Editing a nanobody against TrkA from Halomonas elongata

The target was the RCK N-terminal domain of the Trk system potassium uptake protein TrkA from Halomonas elongata.

Target sequence: FRRVVIVGGGNIGERLAEHLEHSHQVKIVEHNLERCTQLSERLDRTVVLHGSATSKRLLEEENIEDCDIFCALTNDDEVNIMSSMLAKRMGAKKVLTLINNAAYVDLVQGGEIDIAI

Starting nanobody, numbered sequentially along the chain: EVQLVESGGGLVQPGGSLRLSCAASGFTFDLYWMSWVRQAPGKGLEWVATIDSDGSSKDYVDSVKGRFTISRDNAKKSLYLQMNSLRAEDTAVYYCARTLGLINLILYRGQGTLVTVSS

Structure prediction before any mutation:
């Protein structure tokens, strides 16, 4: 697997990008512009995208159908679930979704996405 | 605190038009899919329309296609429903909702605004 998209430029997302960016093609989607600037200064090869991962247009423009691994790693379970469902329907090969609130796991489990807690 | 406040309902004759508004606060509005759902007297909730986080994708229940238009203004944190060619069967309380729209799951909704279509 070579192409990785990470939703969320928080600590988990930044750390994962640091580990992968020299061996994989890594993109981070981050909503907060100030955080995007920080990530661009701290990361070497990772492409930082300012935008919403729940936008169908953004995901289509980034060719998510060619994505090998899509990781939704924000602290917002709703954003993680929705972006993962979109990515899966668009053809991302593997989708990993962080869910912090266990109540959401039961609501969405057995649906369209694989869930990681 | 998540707040959704609908307005713009009222009494209108068949064939008429109304525009519903929803003012959103307490969350980062432009990250979320939003929906309009309605409840006719004595019936359950019916999904009406859904719009993605930047308005690039919209979807409607078949009974309103071509008559209703969902839109949003993220700078104003507002959701809209333009309703044209109204029919008696459109009579309902209309709710603005924050949803997991791909599975039509309502996470938050407002108090609703009543639309009555009657001669």

All structures and outcomes described here were predicted by computation, not measured.

The first mutant carried L102F in the binder's CDR3 and was predicted to bind more weakly than the starting design, which remained the baseline. Leucine had rested against M82, M85, L86 and R89 on a target helix, whereas phenylalanine reached only M85 and R89. The neighbouring binder residue I103 also lost its contact with M85. In these surroundings, the larger, flatter side chain seemed to sit less well on the helix.

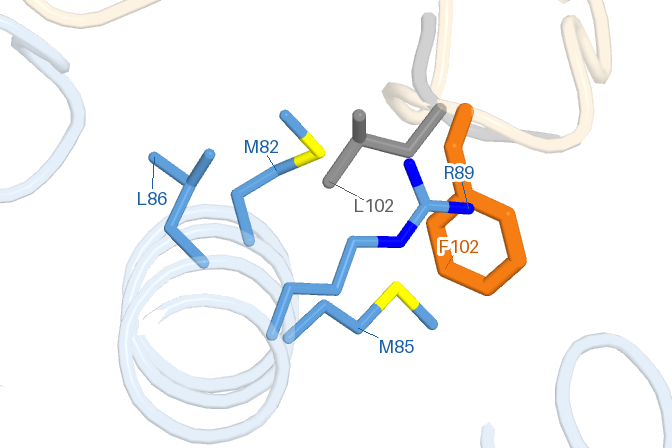
The binder edit L102F, with the old side chain in gray, the new one in orange, and target residues M82, M85, L86 and R89 in blue. Each close-up shows one of several predicted models, with close polar atoms joined by dashes; only those that persist from model to model count as bonds in the text.

The edit Y32H, in CDR1, was expected to make little difference and was not kept. Tyrosine had formed a hydrogen bond to the target's D76 while lying against D76, E78 and V79. The smaller histidine ring preserved the hydrogen bond and the contact with E78. Either polar ring apparently served about equally well beside these acidic residues.

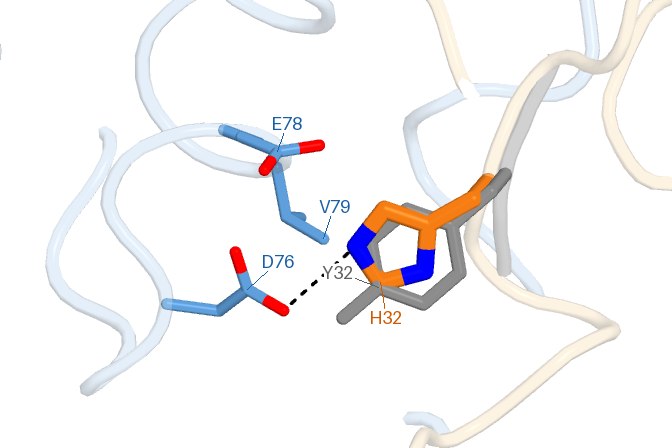
The binder edit Y32H beside target residues D76, E78 and V79.

With G101K in CDR3, predicted binding was essentially unchanged, and the baseline stood. Glycine had only grazed the target's M82, and lysine did no more. Its long, charged side chain found no partner on the target, which may be why so large a chemical change mattered so little.

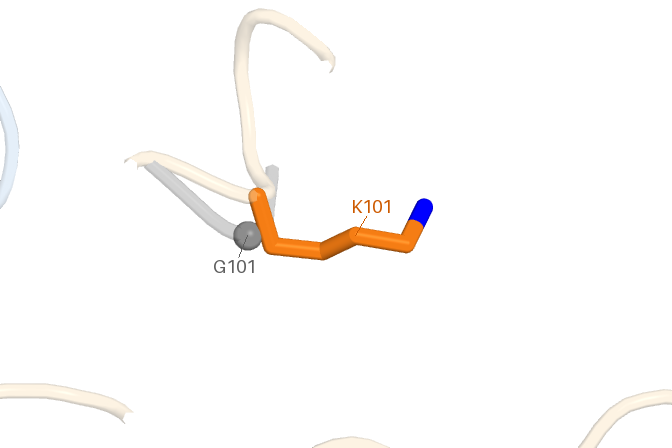
The binder edit G101K, with no target residue near enough to be drawn.

The CDR3 edit I103F was expected to hurt greatly and was dropped. Isoleucine had leaned on the target's M85. The mutant could not be placed reliably on the target, so its contacts offered no explanation. A bulky ring might have crowded this part of the interface, but that remained a guess.

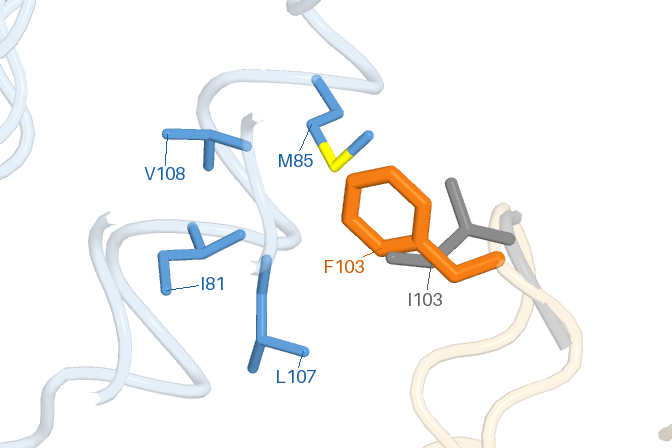
The binder edit I103F with target residues I81, M85, L107 and V108.

The mutant Y32R, in CDR1, was predicted to bind more tightly and became the baseline. Arginine exchanged the tyrosine's hydrogen bond and ring contacts for salt bridges to the target's D76, in a loop, and E78, in the adjoining helix. The target's V79, formerly touched by the tyrosine, now met the binder's L31. Arginine spreads its positive charge over a broad group at the end of a flexible chain, which plausibly suited it to engaging neighbouring carboxylates together.

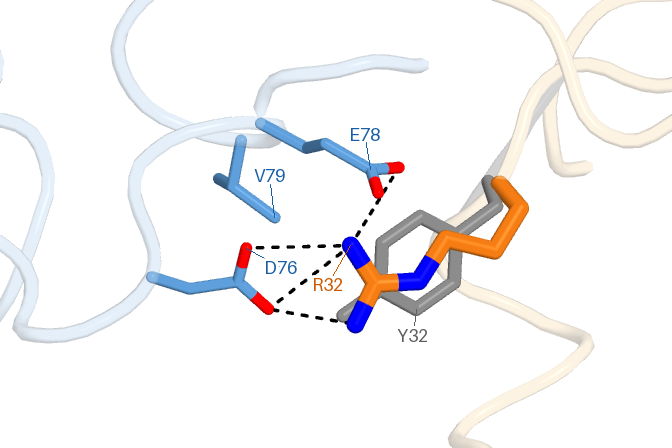
The binder edit Y32R beside target residues D76, E78 and V79.

L102F was tried again, now with R32 present, and was expected neither to help nor to hurt. It was not kept. In this baseline the leucine lay against the target's M85, L86 and R89, and phenylalanine covered the same residues, although the binder's I103 again lost touch with M85. Unlike before, the ring gave up none of the leucine's contacts, which could account for the milder outcome.

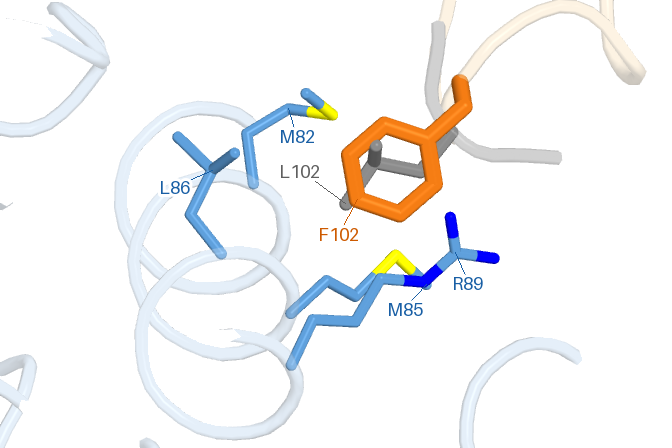
The binder edit L102F with target residues M82, M85, L86 and R89.

Removing the same side chain with L102G gave a mutant predicted to bind more weakly, so leucine stayed. Glycine merely brushed the target's M85 and R89 and no longer reached L86, while the binder's L100 came away from the target's M82. New hydrogen bonds elsewhere, to the target's H31 and K56, did not make up the difference. This largely nonpolar face of the helix appeared to need a side chain to cover it.

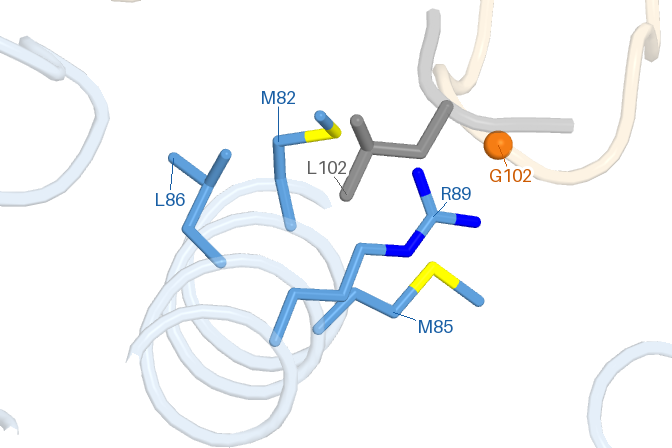
The binder edit L102G with target residues M82, M85, L86 and R89.

Further along CDR3, L105R was expected to help, and it joined Y32R in the baseline. Both the old leucine and the new arginine lay against the target's L107, a helix residue, and the only other change was that the binder's L100 lost contact with the target's I81. The hydrocarbon stem of arginine can stand in for a nonpolar side chain, but the contacts did not explain the gain.

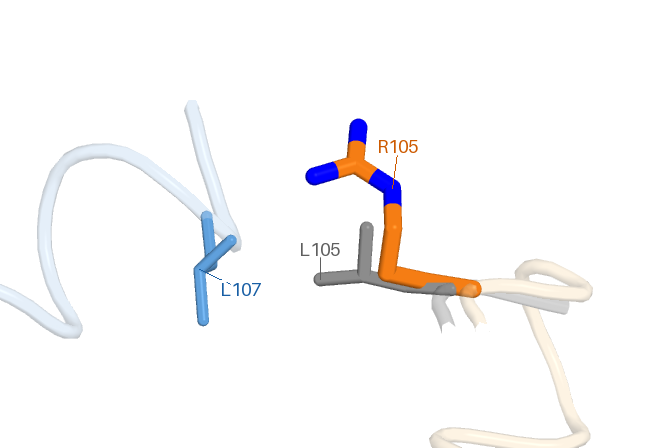
The binder edit L105R next to the target's L107.

The CDR2 edit S57D left predicted binding about where it was and was not carried forward. Serine had touched the target's K56, and aspartate kept that contact while adding a salt bridge to it. A charged pair must shed some bound water in order to form, and that cost may have cancelled the attraction here. The binder's L102 also lost contact with the target's M82.

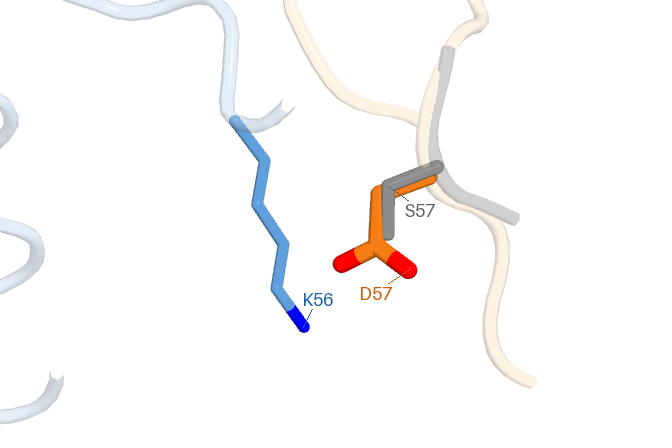
The binder edit S57D next to the target's K56.

The mutant R32Y, which restored the original CDR1 tyrosine, was predicted to bind much more weakly, and arginine was retained. Tyrosine recovered its hydrogen bond to the target's D76 and its contacts with D76, E78 and V79, but the salt bridges disappeared. A neutral ring, even one in broad contact, seemed a poor substitute for positive charge at this acidic patch.

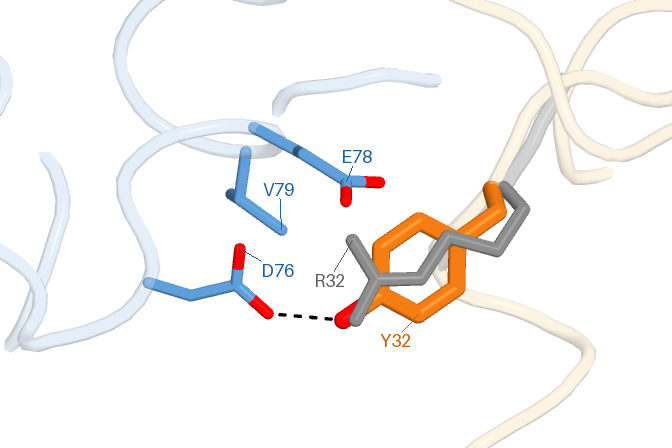
The binder edit R32Y beside target residues D76, E78 and V79.

At the same position, R32H was expected to hurt and was set aside. Histidine formed hydrogen bonds to the target's D76 and E78, the same partners that arginine had held through salt bridges, and it stayed against E78. Because histidine is mostly uncharged near neutral pH, the result suggested that reaching these carboxylates was not enough and that the charge itself mattered.

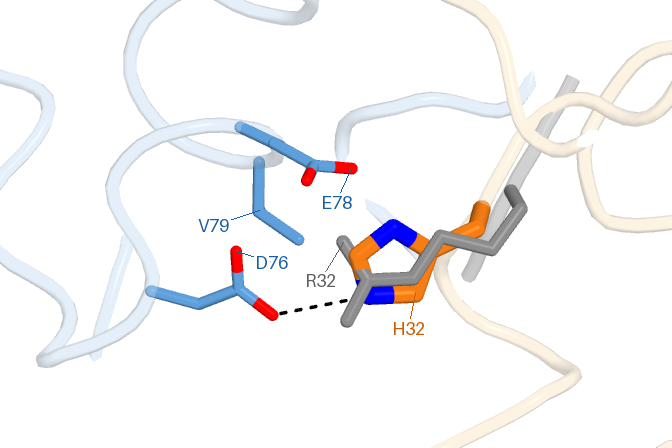
The binder edit R32H beside target residues D76, E78 and V79.

A mutant combining L102F and I103S in CDR3 was predicted to bind more tightly, and both edits entered the baseline. Phenylalanine covered the target's M82, M85, L86 and R89, as leucine had, though a hydrogen bond from the binder's backbone to R89 was lost. Serine gave up the isoleucine's contact with M85 and made no lasting contact of its own, while the binder's L100 gained the target's I81 and Y104. A smaller neighbour may have given the ring room to settle, but this comparison could not divide the credit between the edits.

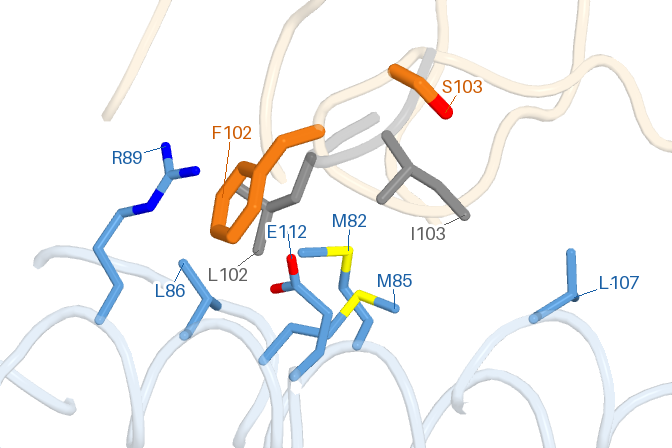
The binder edits L102F and I103S with target residues M82, M85, L86, R89, L107 and E112.

In CDR1, D30N was expected to have no appreciable effect, and aspartate was kept. Both side chains made only glancing contact with S52 in a target loop. The position probably lay too far toward the rim of the interface for the loss of its negative charge to matter.

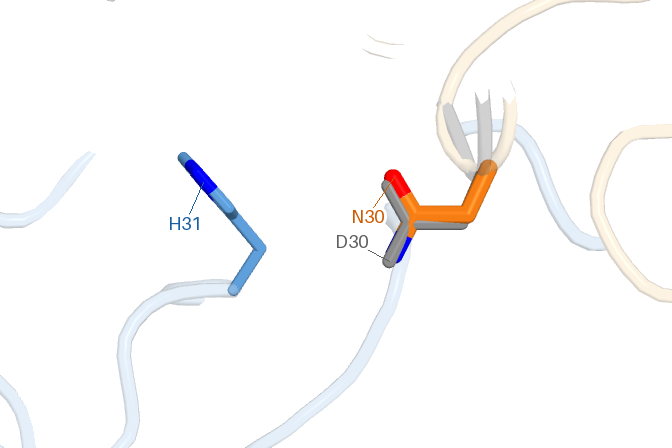
The binder edit D30N near the target's H31.

The CDR3 mutant F102G was predicted to bind far more weakly and was discarded. Where phenylalanine had spanned the target's M82, M85, L86 and R89, glycine held no persistent contact at all. As with the earlier removal of leucine, the likely cause was that a nonpolar stretch of helix had been left bare. The flexibility of glycine may also have loosened the loop.

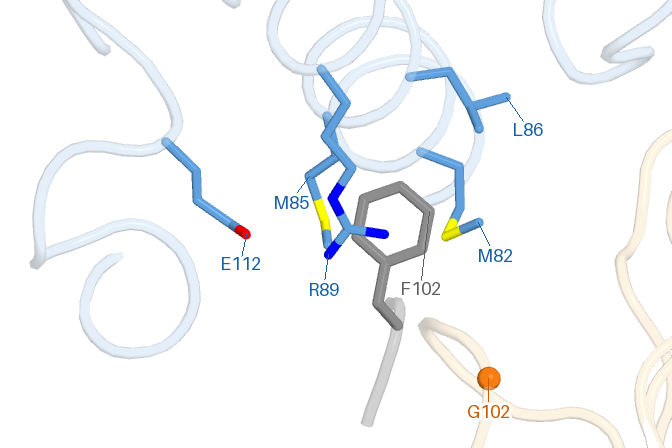
The binder edit F102G with target residues M82, M85, L86, R89 and E112.

Together, W33I in CDR1 and S53E in CDR2 were expected to hurt, and neither was adopted. Tryptophan had made a hydrogen bond to the backbone of the target's T54 and lain against M82 and L86, whereas isoleucine touched E78 and M82. Serine had made hydrogen bonds to the target's S52 and T54 and to the backbone of T54 and S55, whereas glutamate bonded only to T54. The nanobody shifted on the target, and its L31 lost hold of the target's H31, T54 and V79. The close fit around this target loop appeared to be disturbed, though either edit or both could have been responsible.

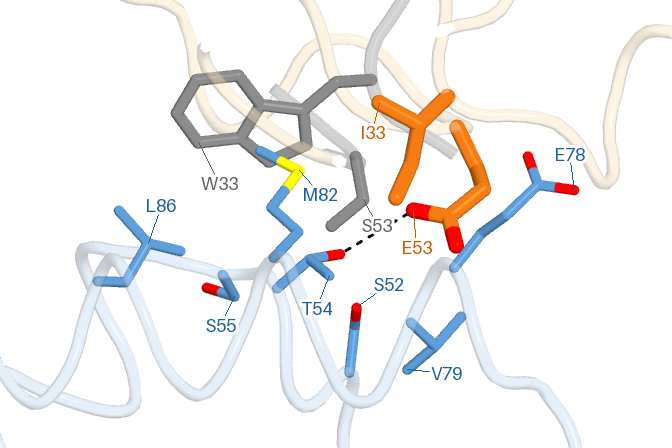
The binder edits W33I and S53E with target residues S52, T54, S55, E78, V79, M82 and L86.

Pairing S57D in CDR2 with F102L in CDR3 gave a mutant predicted to bind much more weakly, so the baseline held. Aspartate again formed a salt bridge to the target's K56, and leucine reached the same helix residues as phenylalanine. However, the binder's S56 lost its hydrogen bond to the backbone of the target's R57, and the binder's L100 parted from the target's I81 and M82. These neighbouring losses may have outweighed the salt bridge, but this mutant alone could not show which edit was at fault.

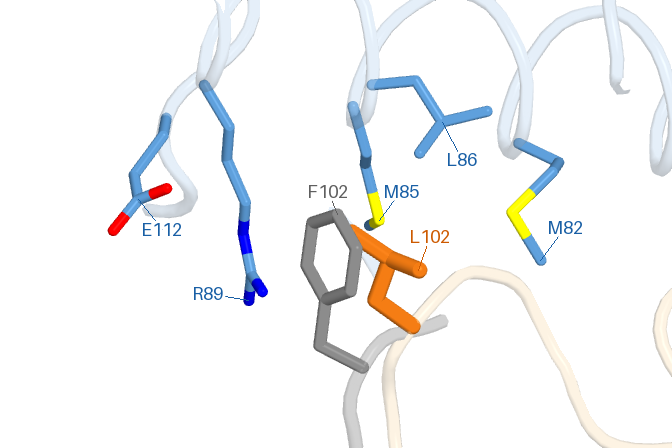
The binder edit F102L with target residues M82, M85, L86, R89 and E112.

The CDR1 mutant W33F was predicted to bind about as tightly as the baseline, which kept its tryptophan. Phenylalanine could not make the hydrogen bond to the backbone of the target's T54, but it rested against that residue and preserved the contacts with M82 and L86. An aromatic ring over this surface therefore seemed sufficient, and the tryptophan's hydrogen bond dispensable.

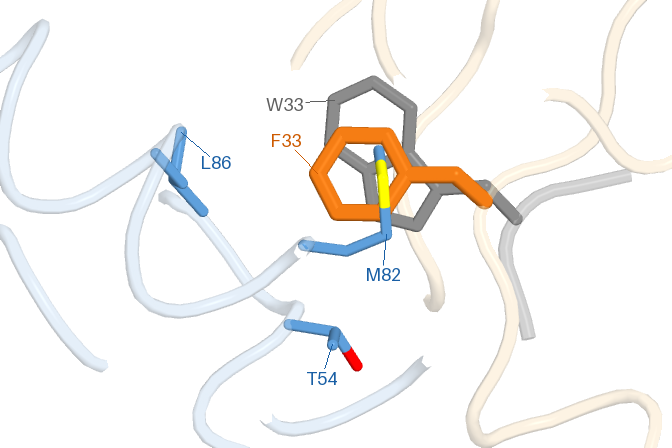
The binder edit W33F with target residues T54, M82 and L86.

On its own, F102L was expected to hurt, and phenylalanine stayed. Leucine still met the target's M82, M85, L86 and R89, but the binder's L100 again lost the target's I81 and M82. This mutant isolated a predicted benefit of phenylalanine in a binder carrying S103, perhaps because the ring filled the space more fully and helped to seat L100. The penalty was smaller than when S57D accompanied the edit, hinting that the aspartate had added a cost in that setting.

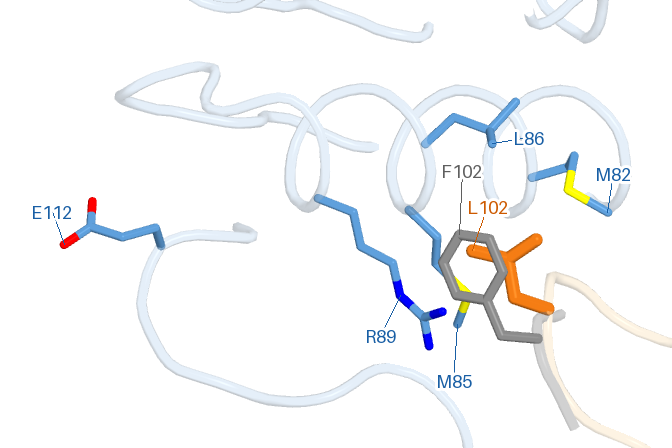
The binder edit F102L with target residues M82, M85, L86, R89 and E112.

R32H was tried again, now alongside F102 and S103, and the mutant was predicted to bind far more weakly. It was not kept. The salt bridges to the target's D76 and E78 gave way to a hydrogen bond with D76 and a simple contact with E78, and the binder's L100 lost the target's M82 and Y104. Once more, the acidic patch appeared to prefer a full positive charge.

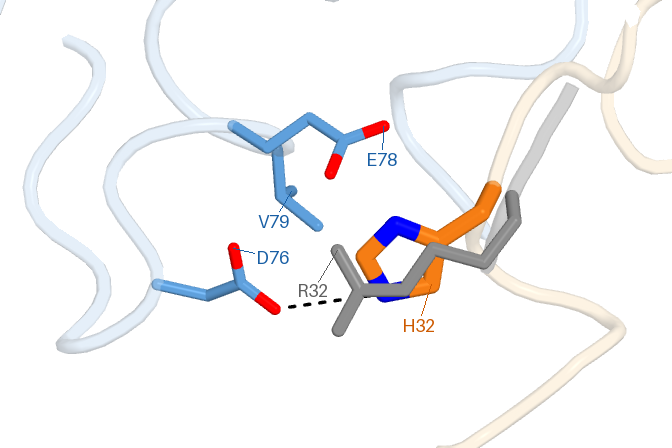
The binder edit R32H beside target residues D76, E78 and V79.

The best design overall carried Y32R, L102F, I103S and L105R. It was predicted to bind much more tightly than the starting nanobody, and its interface was modelled with confidence.

Final sequence: EVQLVESGGGLVQPGGSLRLSCAASGFTFDLRWMSWVRQAPGKGLEWVATIDSDGSSKDYVDSVKGRFTISRDNAKKSLYLQMNSLRAEDTAVYYCARTLGFSNRILYRGQGTLVTVSS

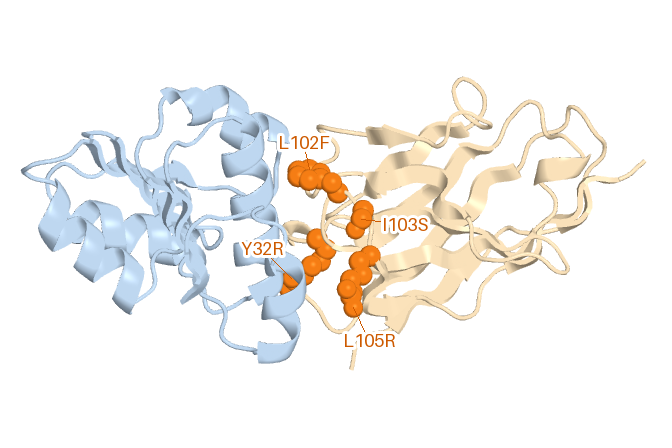
The whole final complex, with the target in pale blue, the binder in pale orange, and the side chains that differ from the start as orange spheres.

Taken together, the predictions favored a binder that brought positive charge to the target's D76 and E78 and nonpolar bulk to the helix face formed by M82, M85, L86 and R89. At binder position 32, arginine was preferred to tyrosine and histidine, and the binder's unedited R98 also paired with E78. Binder position 102 called for a large hydrophobic side chain, with the choice depending on its surroundings: phenylalanine outdid leucine beside S103, but was equal or poorer in earlier designs with I103. Arginine was favored over leucine at binder position 105, against the target's L107, for reasons the contacts did not reveal.

Elsewhere, the modelled interface rested on an aromatic ring at binder position 33, where tryptophan and phenylalanine served alike, and on the binder's L100, which lay against the target's E78, I81, M82 and Y104. The binder's L31 and its small polar CDR2 residues D52, S53, D54 and S56 made hydrogen bonds along the target stretch from S52 to R57, although none was edited alone. The predictions argued against losing the charge at binder position 32, against glycine at 102, against combining W33I with S53E and, with no reliable structure to explain it, against phenylalanine at 103. They offered no reward for changing the charge at binder positions 30, 57 or 101, even where a new salt bridge formed.